# Tuning a minibinder for an AIG2-like protein

Target sequence: MLYFGYGSNLNHNQMKKKRCVGSVFVQTAYLKDHDLSFCHPNKNNVFGYANVFKKKGSKVPGAVWKISKKHEKILDLYEQFPSIYIKDFFYLNKKKVMFYKMKLCTFKRPSCRYMNLIRIGYIDCQMNIEYLKNRMSHYKIPCKFKWKL

Starting binder sequence: MEDYSKYSVLELARKLVAVRRAGNDPDAADDLVAAIINKVDDNGHPDKDEKIAQLMVKANKDGLSKYEEEFKKLD

Structure prediction before any mutation:
Amino acid sequence: MLYFGYGSNLNHNQMKKKRCVGSVFVQTAYLKDHDLSFCHPNKNNVFGYANVFKKKGSKVPGAVWKISKKHEKILDLYEQFPSIYIKDFFYLNKKKVMFYKMKLCTFKRPSCRYMNLIRIGYIDCQMNIEYLKNRMSHYKIPCKFKWKL
Amino acid sequence: MEDYSKYSVLELARKLVAVRRAGNDPDAADDLVAAIINKVDDNGHPDKDEKIAQLMVKANKDGLSKYEEEFKKLD
């Protein structure tokens, strides 16, 4: 099956070596009519995590992975499906692609450690780093990174 | 790195619920998820990842004590 990651699962070491050994990076894609946010539904949680919400005219860059049924179940554990994240789908070249989105989204600032995993993932995937910088500025995320193209 | 190999599935599940309720150590939560998956696979239950996911959701919502016997079956 195809899975679209837009957060820390952009990081190739995390996906290929840790969480989903044997998963295959297929390509980058855009999730149309969505924008990136950082949320957690539990107000007592210290950190927020990447989320997408519907926003007409916006798009979120991410990575498409080929994953097994075992990989999907592993991701469900990490994402706390269906308590925190739920599943949604879009079509890429007539192929169904799954992604996770939060059931409830209250803004919560991510840790700089988490943001660095995402930054490395943008580099790994050769994604537009200026998009990530723009979203960090918009959400006033204070992490200072050495940016490389 | 904490060595989780000495813990039972139930003990690992208790640790994971506690870490997730605190919400301040996401790296420990990730390591505990990996440890539970590996322990269950090593115990001869390689196709029970969905059952573990469902049990973890129930334990986090209702309290772990209600599901202790189900976790013990995975040891």

The target is a gamma-glutamylcyclotransferase AIG2-like domain-containing protein from Alphaproteobacteria. The 75-residue binder starts against a target helix bearing Ile74, Leu77 and Tyr78 beside the charged Lys70 and Lys73. It also reaches target Arg19, Arg113 and the stretch from Val46 to Tyr49.

All structures and effects on binding here come from computation, not experiment. Each candidate makes replacements in the best design so far, initially the starting binder.

## The edges and center of the site

What follows from E50G and M56A, when Glu50 forms a salt bridge with target Lys73 and Met56 has no steady partner?

Prediction: The pair is predicted to be deleterious and is dropped. No reliable pose emerges, so contacts cannot show which replacement matters.

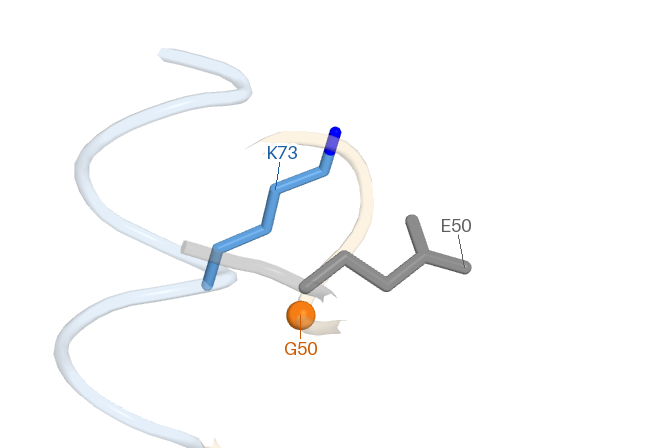
E50G, laid onto the earlier pose, with the old side chain gray, the new one orange and target Lys73 blue. Dashes in these pictures mark polar contacts in a single prediction; the description keeps to bonds found in a majority of the models.

Gly23 makes a backbone hydrogen bond with target Val46, and Asp30 a salt bridge with target Arg19. How does G23S with D30Y fare?

Prediction: The effect is predicted to be neutral, and neither is kept. The pose shifts: Ser23 has no steady contact, while Tyr30 hydrogen-bonds to target Asn9 and lies against target Arg19, Ile74 and Tyr78. Gains and losses may cancel.

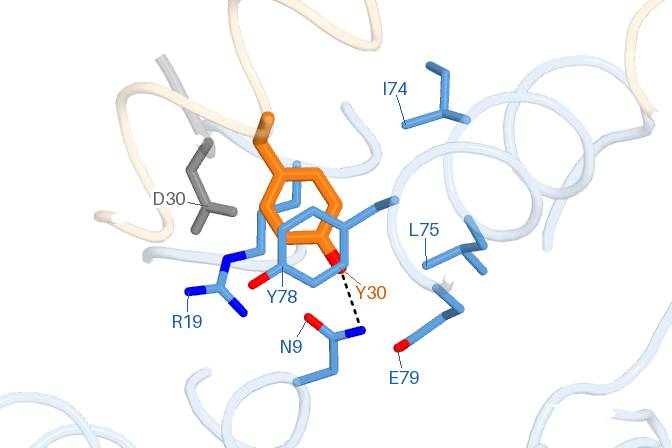
D30Y among target Asn9, Arg19, Ile74 and Tyr78.

What about R20Y, N24S and D30I? Arg20 bonds to the backbone of target Leu77 and touches target Gln80, Asn24 rests on target Val46, and Asp30 pairs with target Arg19.

Prediction: This candidate, predicted to be deleterious, is set aside. It cannot be placed with confidence, though removing several polar groups may contribute.

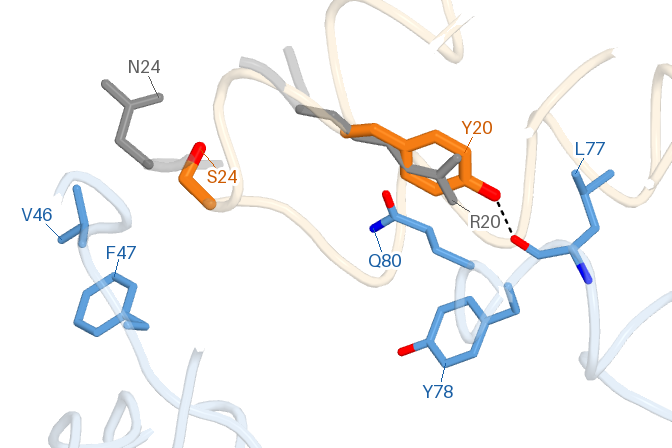
R20Y and N24S near target Val46, Leu77 and Gln80.

Asp27 pairs with target Arg113, Val33 sits on target Leu77 and Tyr78, and Pro46 grazes target Lys70. What do D27E, V33A and P46R do?

Prediction: They are predicted to be neutral and are not retained. Glu27 keeps the salt bridge and Ala33 both hydrophobic neighbors, which may explain the tolerance. Arg46 finds no steady partner.

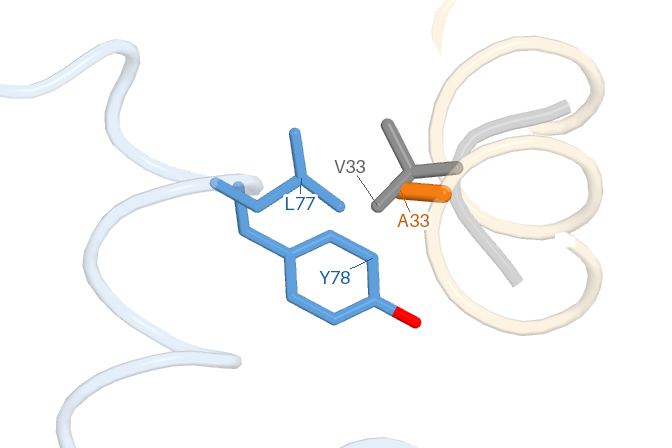
V33A beside target Leu77 and Tyr78.

How do R20H and E50D fare, given that Arg20 meets target Leu77 and Gln80, and Glu50 pairs with target Lys73?

Prediction: The combination is predicted to be neutral, so the starting binder stays. His20 touches target Gln80 without the backbone bond to Leu77. Asp50 touches target Lys73 without a salt bridge, close to the like charge of target Asp76. Neither lost bond seems essential.

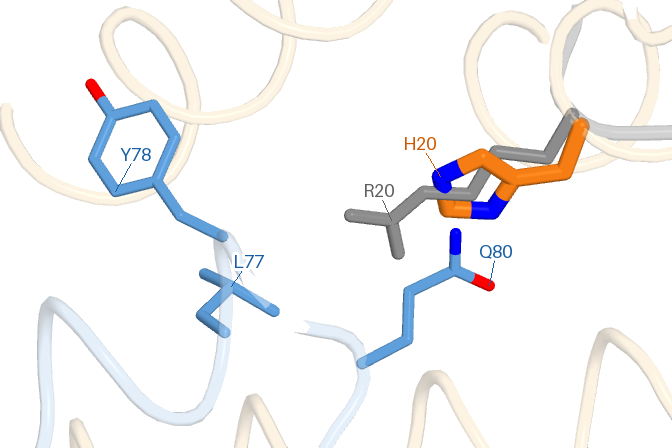
R20H near target Leu77, Tyr78 and Gln80.

Asn24 touches target Val46, Val33 meets target Leu77 and Tyr78, and Asp41 forms a salt bridge with target Lys70. What comes of N24D, V33L and D41V?

Prediction: Together they are predicted to be strongly deleterious and are discarded. With no dependable pose, added loop charge, crowding by leucine and the lost salt bridge all remain possible causes.

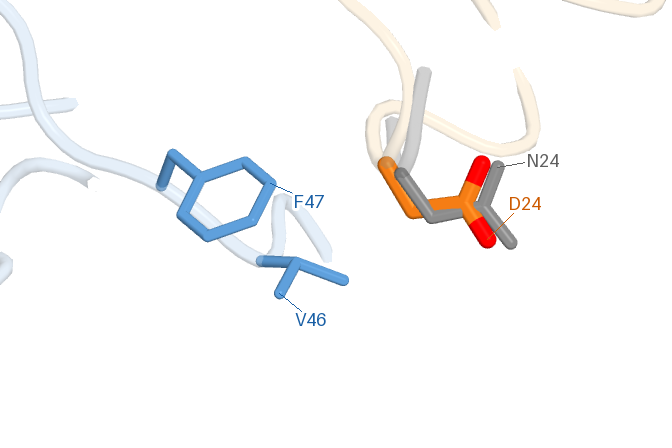
N24D, laid onto the earlier pose, near target Val46 and Phe47.

What happens with G23V, P46Y and V57F? Gly23 bonds to target Val46, Pro46 brushes target Lys70, and Val57 rests on target Pro82.

Prediction: The set is predicted to be strongly deleterious and is dropped. All three add bulk that might obstruct the fit, but the pose is too uncertain to tell.

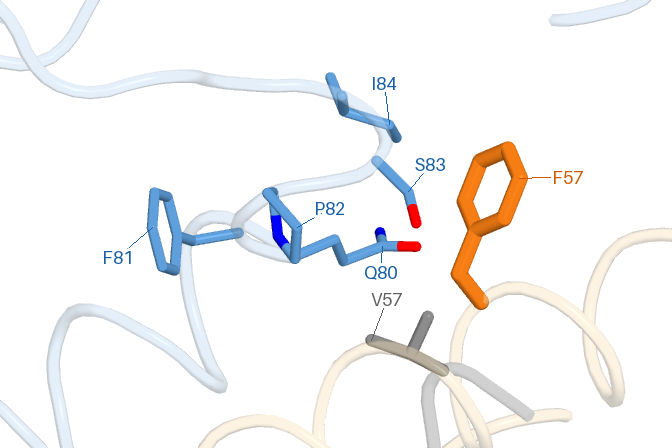
V57F beside the target stretch from Gln80 to Ile84.

Asp49 lightly touches target Lys70, Lys73 and Ile74, while Glu50 pairs with that Lys73. What is the effect of D49Q and E50W?

Prediction: Predicted to be neutral, the pair is not adopted. Gln49 stays marginal, Trp50 lies against target Lys73, and binder Ala53 gains contact with target Asp76. Packing may substitute for charge pairing here.

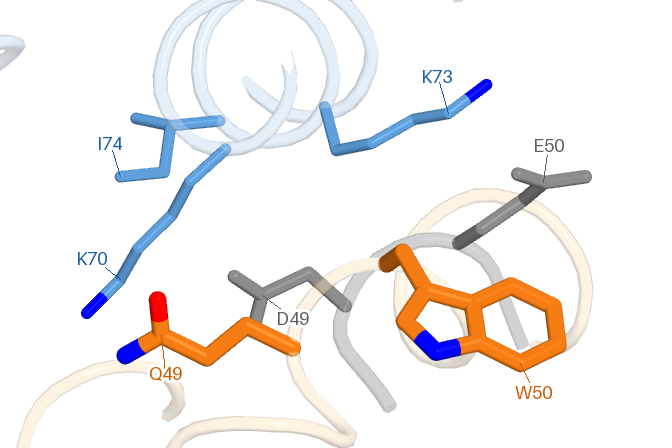
D49Q and E50W near target Lys70, Lys73 and Ile74.

## Around the start of the binder's second helix

How do R20A, P26F and Q54E fare? Arg20 contacts target Leu77 and Gln80, Pro26 sits against target Phe47 and Tyr49, and Gln54 has no lasting contact.

Prediction: This candidate is predicted to be deleterious and is left behind. Its placement is unreliable, and no single replacement can be blamed.

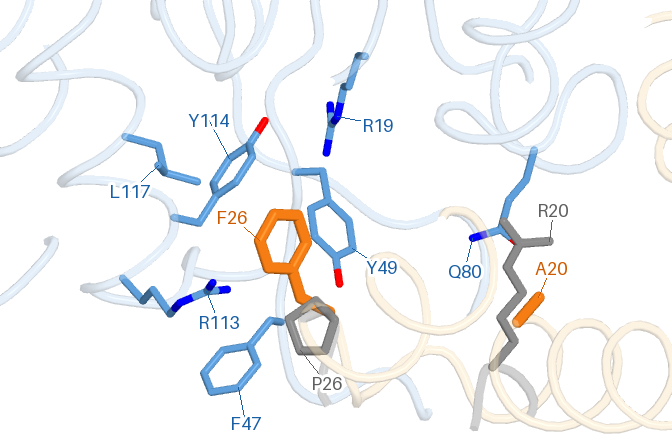
P26F and R20A with target Phe47, Tyr49, Gln80 and Arg113.

What of P26H and H45F, where Pro26 meets target Phe47 and Tyr49, and His45 has no steady partner?

Prediction: These are predicted to be deleterious too, and are not kept. Polar histidine may suit the aromatic patch poorly, but no trustworthy pose supports this, and H45F could be responsible.

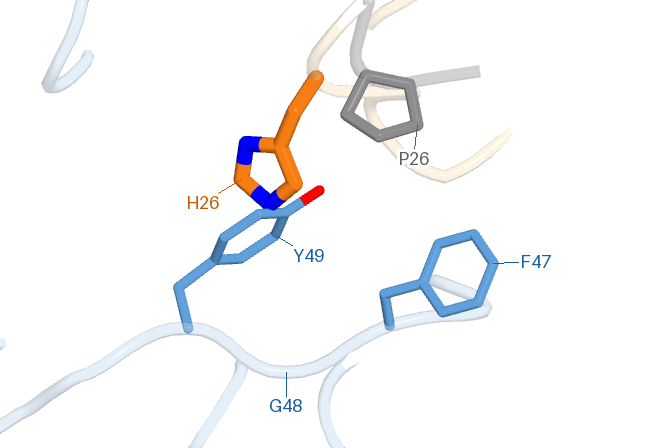
P26H, laid onto the earlier pose, near target Phe47, Gly48 and Tyr49.

Asn24 touches target Val46, Pro26 target Phe47 and Tyr49, and Asp30 target Arg19. What results from N24T, P26F and D30Q?

Prediction: The trio is predicted to be beneficial and gives the new best design so far. Thr24 touches target Asn44 and takes over the backbone bond to target Val46. Phe26 nestles among target His40, Tyr49, Glu79 and Ile84, and Gln30 lies on target Tyr78, giving up the salt bridge. The binder backbone gains hydrogen bonds to target Asn42, Asn45 and Tyr49. The broad phenyl ring plausibly covers surface that proline cannot reach, although its earlier showing suggests that the accompanying replacements matter.

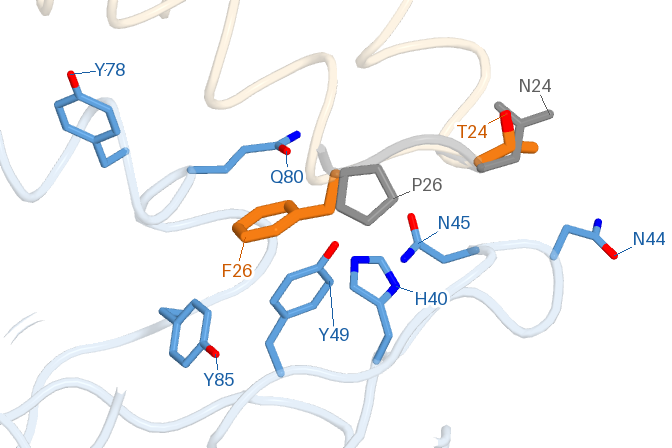
P26F and N24T, with the old binder laid onto the new pose, near target His40, Asn44, Asn45 and Tyr49.

Ala22 only grazes target Asn42, and Gln54 has no steady contact. What do A22R and Q54E bring?

Prediction: Both are carried forward, as the pair is predicted to be beneficial. Arg22 still only grazes target Asn42 and Glu54 has no steady partner, so contacts do not explain the gain.

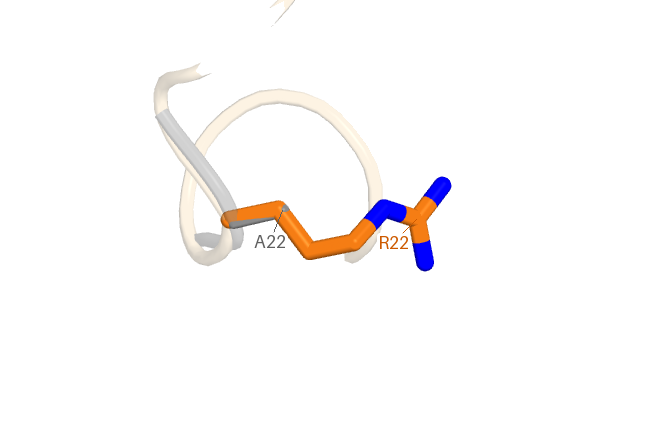
A22R, with no target residue close enough to be drawn.

What follows from R20K and Q30R, when Arg20 contacts target Leu77 and Gln80, and Gln30 lies on target Tyr78?

Prediction: The result is predicted to be strongly deleterious, and neither is kept. Lys20 retains only target Gln80. Arg30 bonds to the backbone of target Tyr78 and pairs with target Glu79, but approaches target Arg19. Repulsion between the arginines may outweigh those bonds.

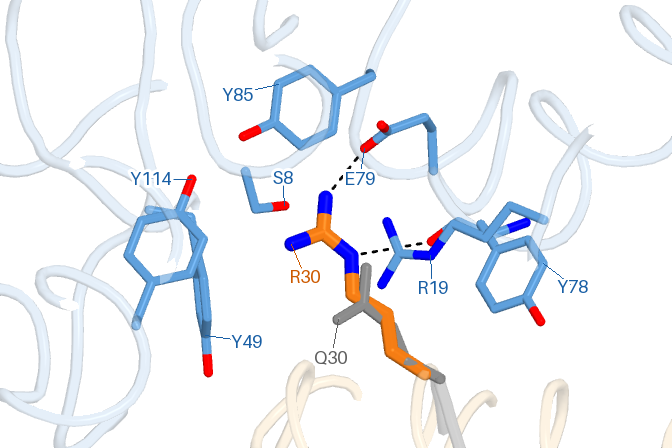
Q30R among target Arg19, Tyr78 and Glu79.

Thr24 touches target Asn44, and Phe26 sits among target His40, Tyr49, Glu79 and Ile84. How does T24D with F26E compare?

Prediction: It is predicted to be strongly deleterious and is discarded. Asp24 merely brushes target Val46, Glu26 keeps only target Tyr49, and the binder backbone loses its bonds to target Asn42 and Asn45. Carboxylates are costly to remove from water and probably cannot replace the lost packing.

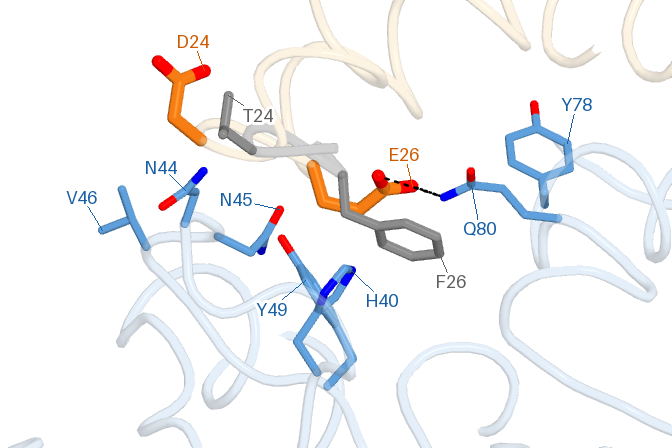
F26E and T24D near target His40, Asn44, Asn45 and Tyr49.

## Along the target helix from Lys70 to Glu79

What do Q30K and I37M do, given that Gln30 rests on target Tyr78, and Ile37 on target Ile74 and Leu77?

Prediction: This pair, predicted to be strongly deleterious, is dropped. Lys30 loses target Tyr78 and sits near target Arg19, while Met37 keeps only target Ile74. Like-charge repulsion is again a plausible cause, though it is not isolated.

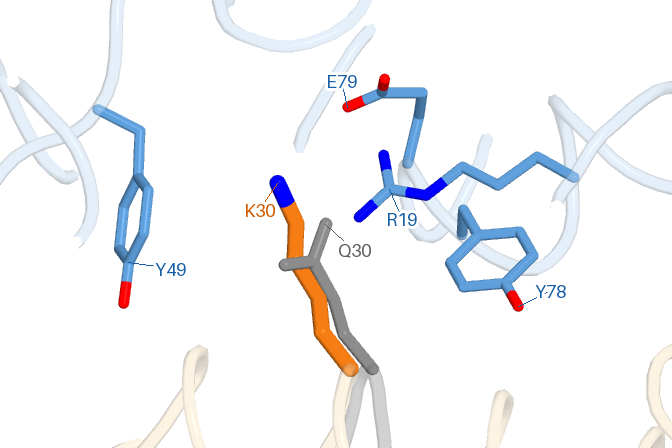
Q30K near target Arg19, Tyr78 and Glu79.

Arg20 bonds to target Leu77 and touches target Gln80, while Glu50 lies against target Lys73. What about R20K with E50G?

Prediction: The candidate is predicted to be beneficial and becomes the best design so far. Lys20 keeps target Gln80, and Gly50 makes little contact. Binder Phe26 adds target Gln80 and Tyr85, and target Lys70 trades a salt bridge with binder Asp49 for a bond to the backbone of binder Asp47. A small resettling may explain the gain. Both replacements appeared in deleterious candidates, which casts suspicion on their partners there, Q30R and M56A.

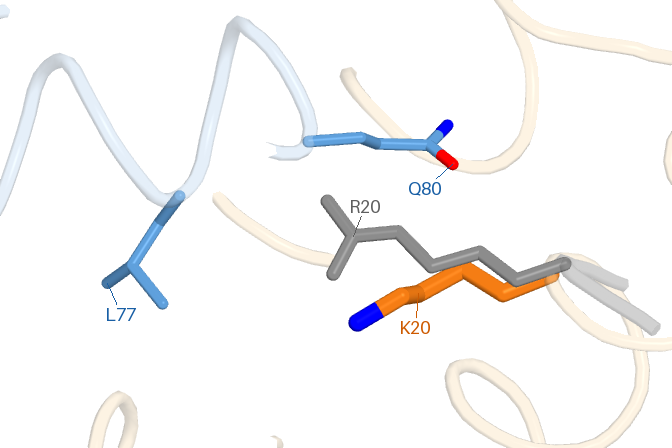
R20K beside target Leu77 and Gln80.

How do A29E, Q30M and A53L fare? Ala29 grazes target Gln80, Gln30 now hydrogen-bonds to target Arg19 and the backbone of target Tyr78, and Ala53 skims target Lys70, Lys73, Ile74 and Leu77.

Prediction: The three together are predicted to be strongly deleterious and are not kept. No reliable pose results. Methionine cannot reproduce glutamine's hydrogen bonds and the other two add bulk, so lost bonding or crowding may be responsible.

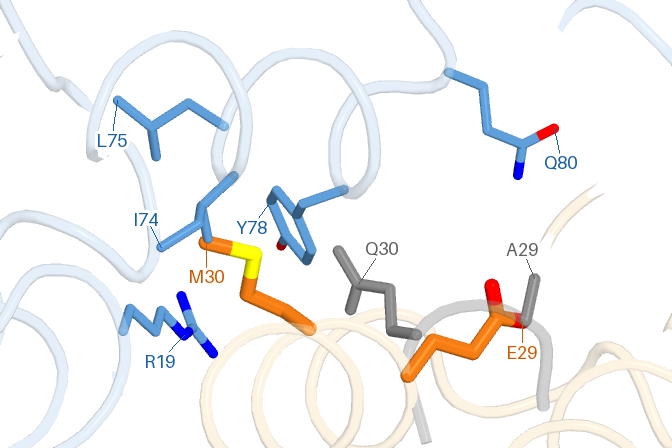
Q30M and A29E near target Arg19, Tyr78 and Gln80.

Ala18 and Asp49 have no steady contacts, and Lys20 touches target Gln80. What comes of A18E, K20A and D49T?

Prediction: The combination is predicted to be beneficial and is adopted. Glu18 has no steady partner and Ala20 scarcely reaches target Gln80. Thr49 and the backbone of binder Pro46 hydrogen-bond to target Lys70, while binder Ala53 settles against target Ile74 and Leu77. Closer seating of the binder's third helix may account for the gain.

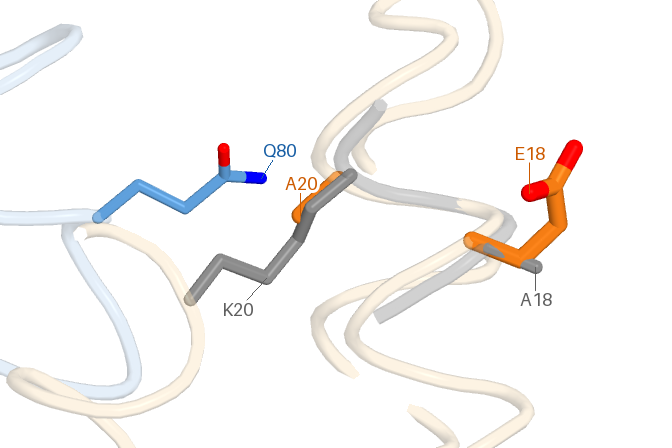
K20A and A18E with target Gln80.

## The whole interface

The best design overall carries A18E, R20A, A22R, N24T, P26F, D30Q, D49T, E50G and Q54E. Its interface is confidently modelled, and it is predicted to bind far better than the starting binder.

Final sequence: MEDYSKYSVLELARKLVEVARRGTDFDAAQDLVAAIINKVDDNGHPDKTGKIAELMVKANKDGLSKYEEEFKKLD

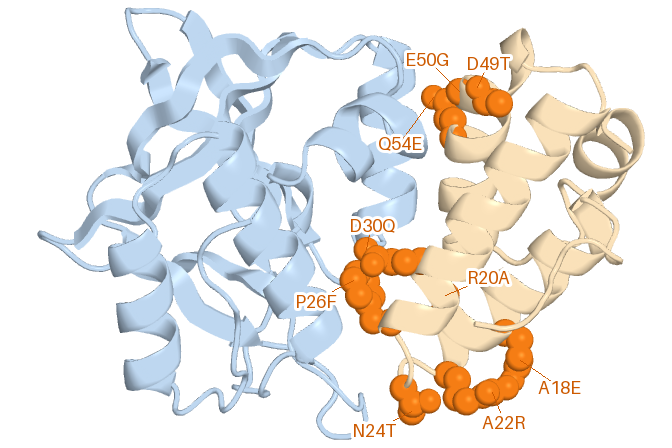
The final complex, with the target pale blue, the binder pale orange and side chains that differ from the start as orange spheres.

The predictions favor an aromatic ring at binder position 26, among target His40, Tyr49 and Ile84, together with Gly23 and Thr24 in a loop whose backbone bonds to target Asn42, Asn45 and Val46. At binder position 30 they favor glutamine, which is uncharged yet hydrogen-bonds to both target Arg19 and Tyr78. The replacements at 24, 26 and 30 arrive together and share the credit.

Along the target helix, the favored design covers Leu77 and its neighbors with nonpolar binder residues Val33, Ala53, Met56 and Val57. Binder Thr49 hydrogen-bonds to target Lys70, and binder Glu54 ends in a salt bridge with target Lys73. Binder positions 20 and 50 can be small.

The predictions argue against positive charge at binder position 30 and acidic residues at 24 and 26. More tentatively, since those candidates combine replacements and lack reliable poses, they disfavor purely hydrophobic side chains at 30 and bulky replacements at 23, 33, 53 and 57.